# Editing a minibinder against a PurM-like domain

The target was a PurM-like N-terminal domain-containing protein from Bilateria.

Target sequence: MPRIGIGMDSCVIPLRHGGLSLVQTTDFFYPLVDDPYMMGRIACANVLSDLYAMGITECDNMLMLLSVSQRMTEKERDKVVPLMIRGFKDAAEEGGTSVTGGQTVVNPWIIIGGVATVVCQPNEFIM

Starting binder: MRIFVKFLKIRGKLFKVEIYDEGDSYTVRVTDVETGESRSRSFPKDSPFILRKMFIFVIEVARQ

Computed backbone of the complex, before any changes:
Amino acid sequence: MPRIGIGMDSCVIPLRHGGLSLVQTTDFFYPLVDDPYMMGRIACANVLSDLYAMGITECDNMLMLLSVSQRMTEKERDKVVPLMIRGFKDAAEEGGTSVTGGQTVVNPWIIIGGVATVVCQPNEFIM
Amino acid sequence: MRIFVKFLKIRGKLFKVEIYDEGDSYTVRVTDVETGESRSRSFPKDSPFILRKMFIFVIEVARQ
Repeated sequence: MPRIGIGMDSCVIPLRHGGLSLVQTTDFFYPLVDDPYMMGRIACANVLSDLYAMGITECDNMLMLLSVSQRMTEKERDKVVPLMIRGFKDAAEEGGTSVTGGQTVVNPWIIIGGVATVVCQPNEFIM
Repeated sequence: MRIFVKFLKIRGKLFKVEIYDEGDSYTVRVTDVETGESRSRSFPKDSPFILRKMFIFVIEVARQ
């Protein structure tokens, strides 16, 4: 059964019970700054902005998606990855939500992103 | 220093949202792309739920 998103970067799924809807967005980015902590913070803000654009000011959880460069040594990754994750988690808390999961992979590129999810009433979002 | 730039479509209108790091605060600037009109507000970095507060401002501007 196809799901049709209402916003540009978000989807809305009417739940079968309770008259509620699930709103979910995902995005990923190449970082704008060199600071791994700030990379994480900015990535989280980007993901949350798509919920906010729908007029939604609540977020129930986030997942973090992290791709780190295989050109980094393991020692470099051990310093950088925790900072990226902390930045993302701190920004989620600043957005009134929390990171409840995620995945980190190694490949040629640094990409940071995530998923933001909220269950809400249909009258709580704007198309 | 600008640390965030994104174009968001809110209520059918396109807005440019920018966040600047001022050191002790962030400044959010929201520009209506069609008219070029902008509004800005600064938020102390020690504010609780600062990211949520900043984007509530974005929605407030977009709804005017």

The structures and outcomes here are a model's predictions, plausible but never verified by measurement.

Design 1. We begin with I3M and K9V in the binder's first strand and R63S in its helix. The starting binder had no reliable placement on the target, so the old residues had no known partners. The edits were expected to weaken the complex. The variant could not be placed either, leaving no contacts to explain why.

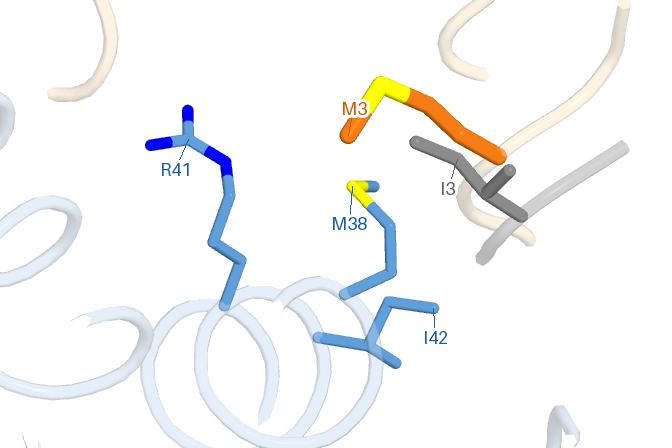
I3M beside target M38, R41 and I42, with the old side chain gray, the new one orange and target residues blue. Each close-up shows one of several predicted models, with close polar atoms joined by dashes; the text goes by what most predictions agree on, which may be fewer bonds.

Design 2. Again from the start, with no contacts to go on, came K6H and I10M in the first strand and R52H in the helix. Introducing them gave little shift in predicted binding, and they were set aside. A pose did emerge: H6 hydrogen-bonded to target D27, M10 rested on target A53, and H52 hydrogen-bonded to target Y52 and the backbone of A91. Plausible contacts evidently did not guarantee a gain.

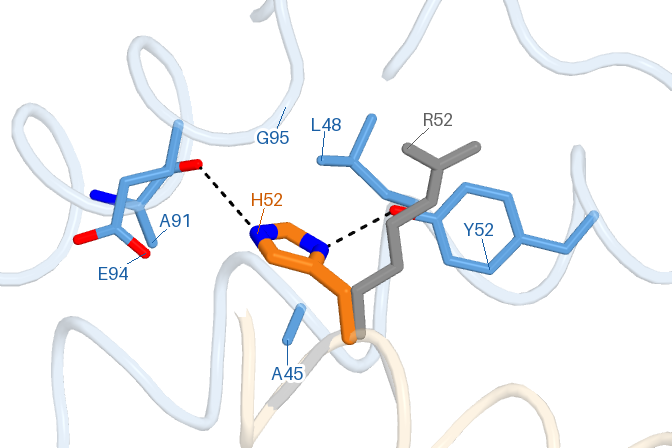
R52H, with the old binder overlaid on the new pose, near target A45, Y52 and A91.

Design 3. Next were I3W in the first strand and R11Y in a loop, both at positions still without known partners. Against the target, they made for a far better predicted binder, which became the best design so far. W3 packed against target M38 and A45, and Y11 against target I126. Broad aromatic rings probably anchored the binder on these nonpolar patches, though the credit could not be divided.

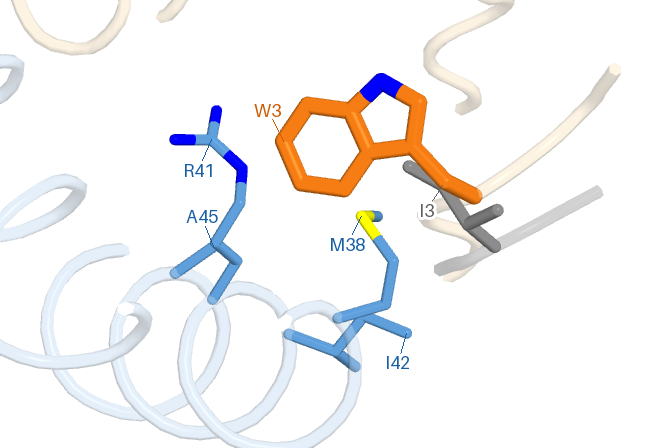
I3W among target M38, R41, I42 and A45.

Design 4. This one combined L8H, I50S and L51W. Strand residue L8 had lain on target S49 and A53. In the helix, I50 and L51 both packed on target E94 and hydrogen-bonded to it backbone to backbone, and L51 also reached target A45, A91 and G95. With these edits, the binder was expected to bind far less tightly. H8 kept the old partners, but the pose shifted, S50 made no lasting contact, and W51 retained only target A45. Tryptophan may have been too bulky here, displacing the start of the helix.

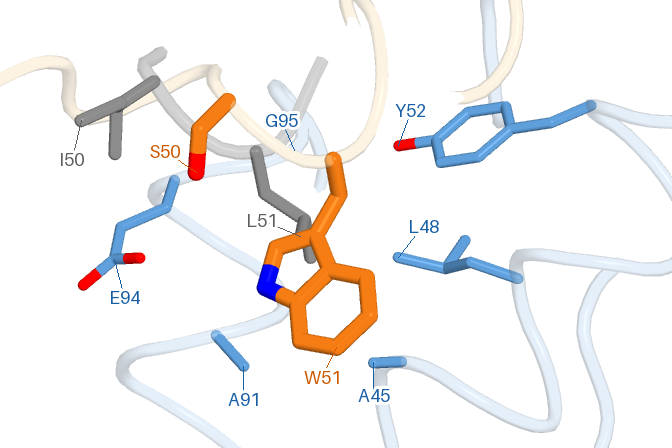
L51W and I50S near target A45, A91, E94 and G95.

Design 5. Now consider F7E, F49L and I59L. Strand residue F7 had no stable partner, loop residue F49 sat on target G96, and helix residue I59 on target G55. Taken together, the edits appeared to favor binding in the model, and all were carried forward. E7 stayed clear of the target, L49 only grazed it, L59 kept target G55, and the binder's F4 picked up target S49. These small changes did not clearly explain the gain.

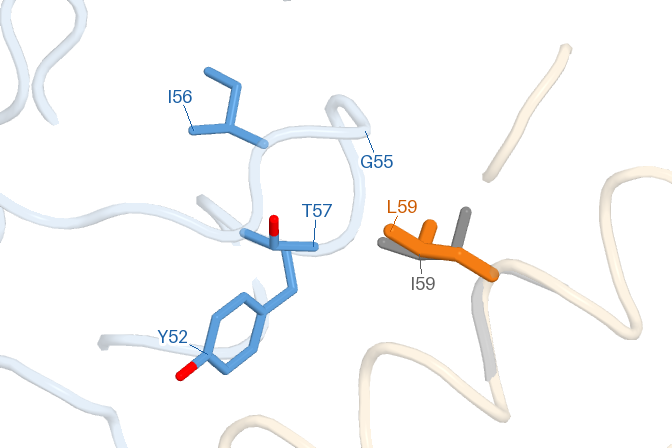
I59L near target Y52, G55 and T57.

Design 6. I50H and L51I changed the pair that gripped target E94, with L51 also covering target A45, A91 and G95. Predicted binding went sharply down against the best design so far. H50 added hydrogen bonds to target R41 and E94, while I51 lost target A45. Isoleucine branches closer to the backbone than leucine and may have fitted less well, at a cost the polar contacts did not repay.

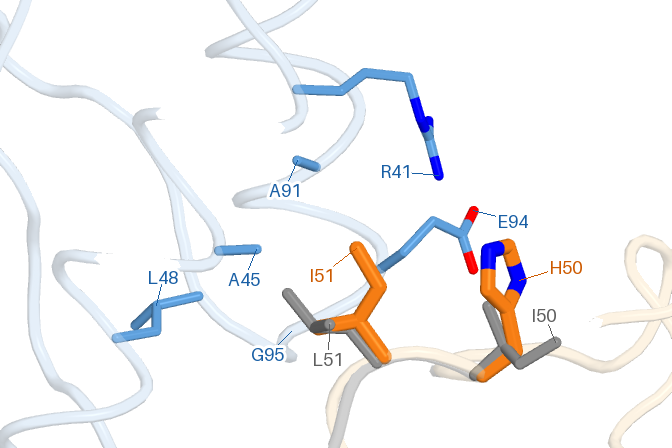
L51I and I50H near target R41, A45, A91 and E94.

Design 7. Then came Y26Q and V30A in the third strand, with L49Y in the loop. Y26 had hydrogen-bonded to target R41, V30 had no regular partner, and L49 skimmed target E93, E94 and G96. The edits were expected to strengthen the complex, and this became the best design so far. Q26 hardly met target R41, so that hydrogen bond seemed dispensable. Y49 settled on target G96 and W3 gained target I42, although F4 lost target S49 and L51 lost target G95. A flat ring can suit the exposed backbone of a glycine, but phenylalanine had sat there earlier, so the source of the gain stayed uncertain.

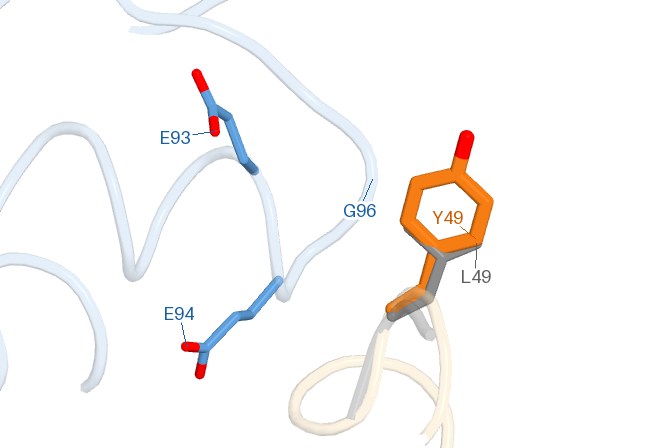
L49Y beside target E93, E94 and G96.

Design 8. W3F and L51F put phenylalanine at two positions. W3 had spanned target M38, R41, I42 and A45, while L51 touched target A45, A91 and E94. Introducing the pair brought a steep decline in predicted binding. F3 held only target M38, and F51 traded target A91 for G95. The smaller ring at position 3 probably could not cover the tryptophan's patch, though either edit may have contributed.

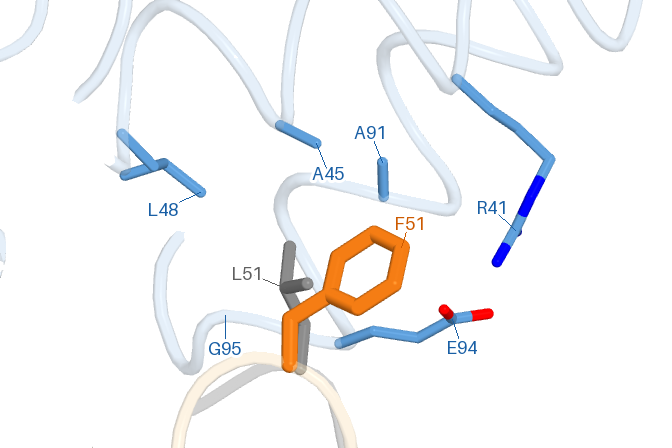
L51F near target A45, A91, E94 and G95.

Design 9. Y49E, I50D and L51V rewrote the run that lay on target G96, E94, A91 and A45. Against the target, they made for a worse predicted binder. E49 still touched target G96 and the backbone hydrogen bonds survived, but D50 stopped packing on target E94, and V51 no longer reached target A45 or A91. Valine was probably too short, and acidic side chains may have been unwelcome beside the target's glutamates.

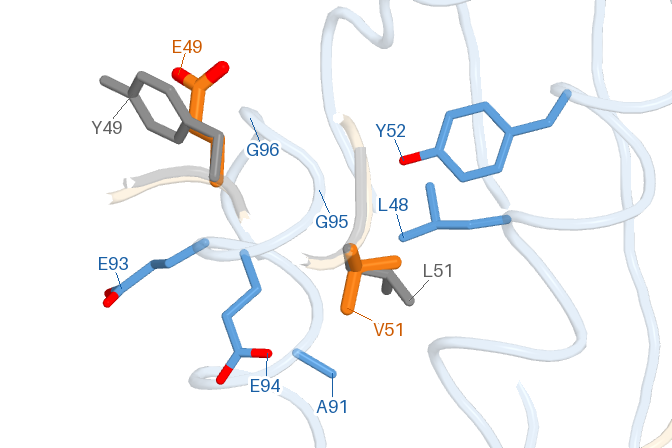
L51V and Y49E near target A91, E93, E94 and G96.

Design 10. L8F and L51M replaced the leucine on target S49 and A53 and the leucine on target A45, A91 and E94. With both, the binder was expected to bind less tightly. Yet every partner remained, and M51 added target Y52. The contacts did not explain the decline, though a larger ring or a more flexible chain might have fitted less snugly.

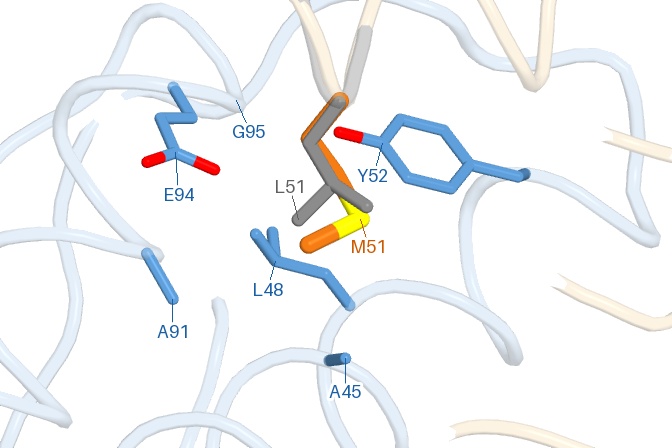
L51M near target A45, Y52, A91 and E94.

Design 11. The edits here were W3Q, F4D and L59A. W3 had covered the patch from target M38 to A45, its neighbor F4 lay on target A45 and N46, and L59 on target G55. Taken together, they appeared to disfavor binding strongly in the model. No dependable pose remained. Trading aromatic rings for polar groups, while shortening the leucine, probably removed too much nonpolar packing.

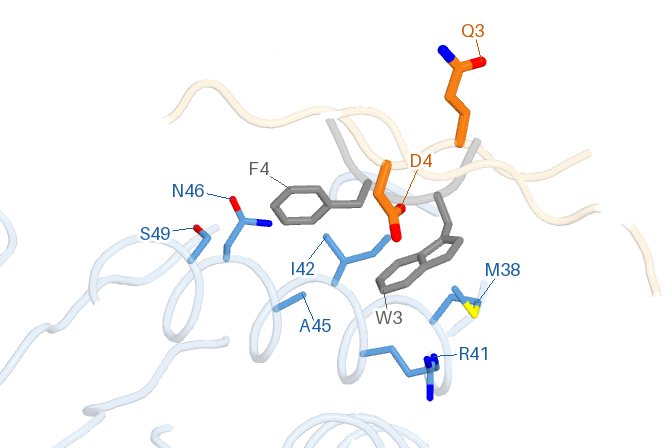
W3Q and F4D, overlaid on the earlier design's pose, near target M38, I42, A45 and N46.

Design 12. Y49H, I50L and L51N returned to the residues facing target G96, E94, A91 and A45. Predicted binding fell far below that of the best design so far. H49 kept target G96 and the backbone bonds held, but L50 no longer packed on target E94, and N51 lost target A45 and A91. A polar amide was probably a poor match for those alanines.

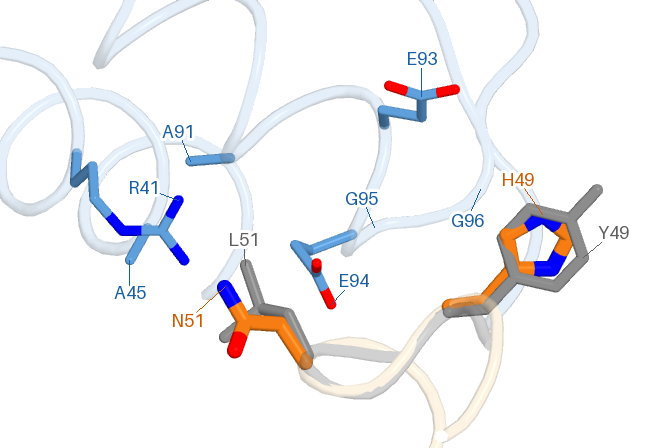
L51N and Y49H near target A45, A91, E94 and G96.

Design 13. Now take K6N, R52Y and F55I. Strand residue K6 had formed a salt bridge with target D50 and hydrogen bonds to target S49 and the backbone of N46. In the helix, R52 bonded to the backbones of target T57 and E94, and F55 packed on target S49 and Y52. The edits were expected to weaken the complex greatly. The binder could no longer be placed with confidence, perhaps because it had lost both long, positive side chains along with an aromatic contact.

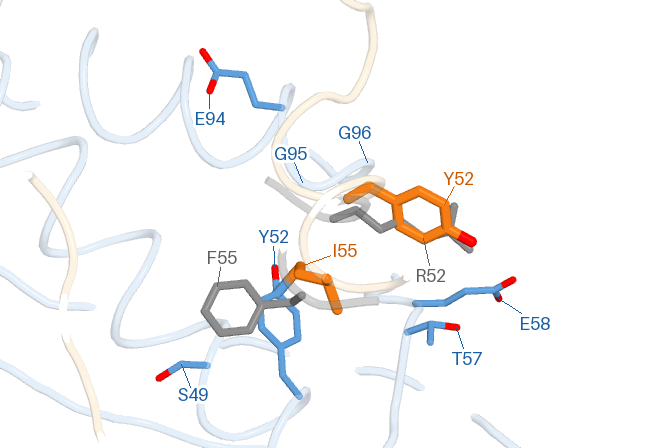
R52Y and F55I near target S49, Y52, T57 and E94.

Design 14. L8Y, I10V and F55I altered the residues packed on target S49, Y52 and A53. Introducing them gave a large decline in predicted binding. Y8 added a hydrogen bond to target S49 and V10 kept target A53, but I55 touched only target Y52. Both designs carrying F55I fared very poorly, suggesting that the ring mattered, although neither isolated it.

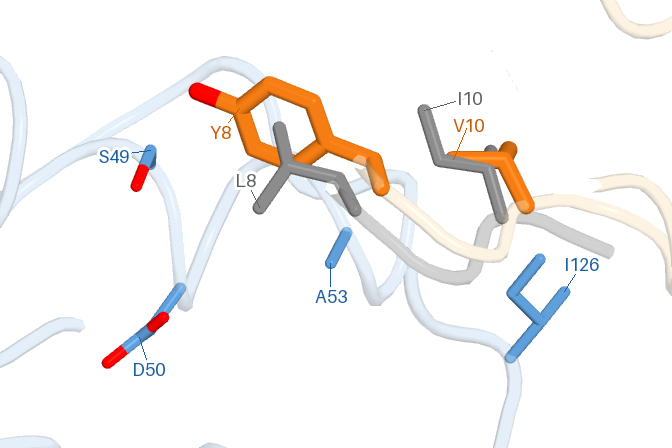
L8Y and I10V near target S49, D50 and A53.

Design 15. I10V came next with I50K and L51F. I10 had rested on target A53, I50 on target E94, and L51 on target A45, A91 and E94. Against the target, these made for a worse predicted binder. V10 kept its partner, K50 formed a salt bridge with target E94, and F51 gained target L48, Y52 and G95. However, F51 lost target A91, and W3 lost target I42. The bulkier ring may have nudged the binder out of its seat.

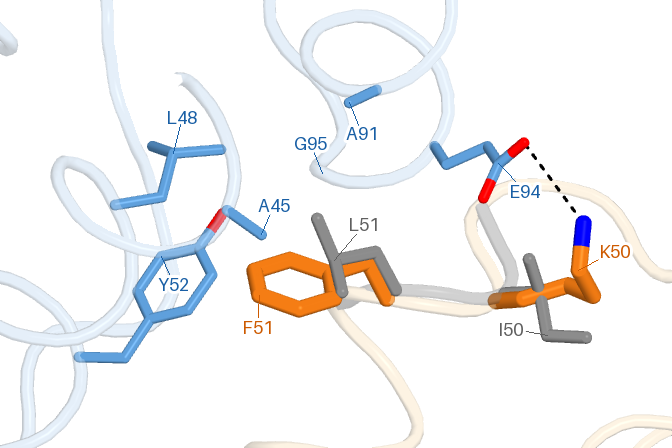
L51F and I50K near target L48, Y52, A91 and E94.

Design 16. I50L and L59R changed the helix residues lying on target E94 and G55, respectively. With them, the binder was expected to bind less tightly. R59 hydrogen-bonded to the backbone of target G55 and reached target T57, while L50 kept its backbone bond but again lost its packing on target E94. That loss may have outweighed the arginine's new contacts.

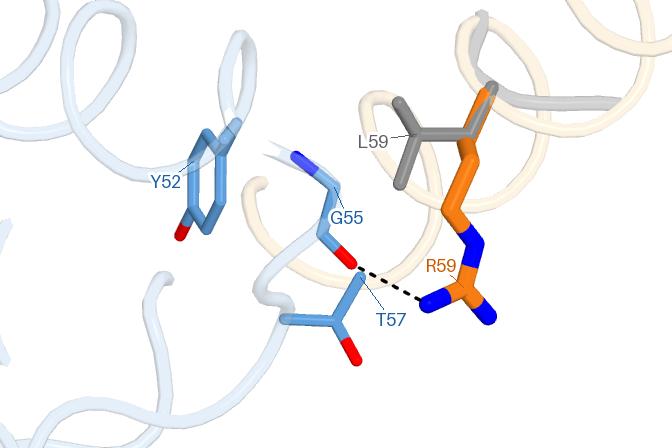
L59R near target Y52, G55 and T57.

The best overall was design 7, carrying I3W, F7E, R11Y, Y26Q, V30A, F49Y and I59L. It had a confidently modelled interface and far better predicted binding than the start.

Final binder: MRWFVKELKIYGKLFKVEIYDEGDSQTVRATDVETGESRSRSFPKDSPYILRKMFIFVLEVARQ

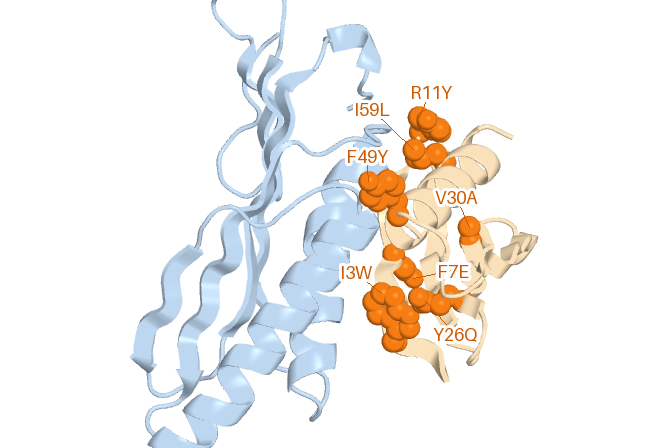
The whole final complex, with the target pale blue, the binder pale orange and side chains that differ from the start as orange spheres.

So what did this target want? Edits always came in groups, so each position's preference is an inference. Along the binder's first strand and the following loop, the predictions favored large aromatics: W3 across target M38, R41, I42 and A45, F4 on target A45 and N46, and Y11 on target I126. Between them, they favored a positive K6 facing target D50, and aliphatic L8 and I10 on target A53.

Around the helix, they favored Y49 over target G96, then I50 and L51 bonded to the backbone of target E94, with the leucine reaching target A45 and A91. Every design that replaced either of those two fared worse. Further along, they favored R52 bonding to the backbone of target T57, an aromatic F55 on target S49 and Y52, and L59 on target G55.

The predictions argued against shrinking the aromatic anchors, making position 51 bulkier, shorter or polar, and giving up close nonpolar packing for an extra hydrogen bond or salt bridge.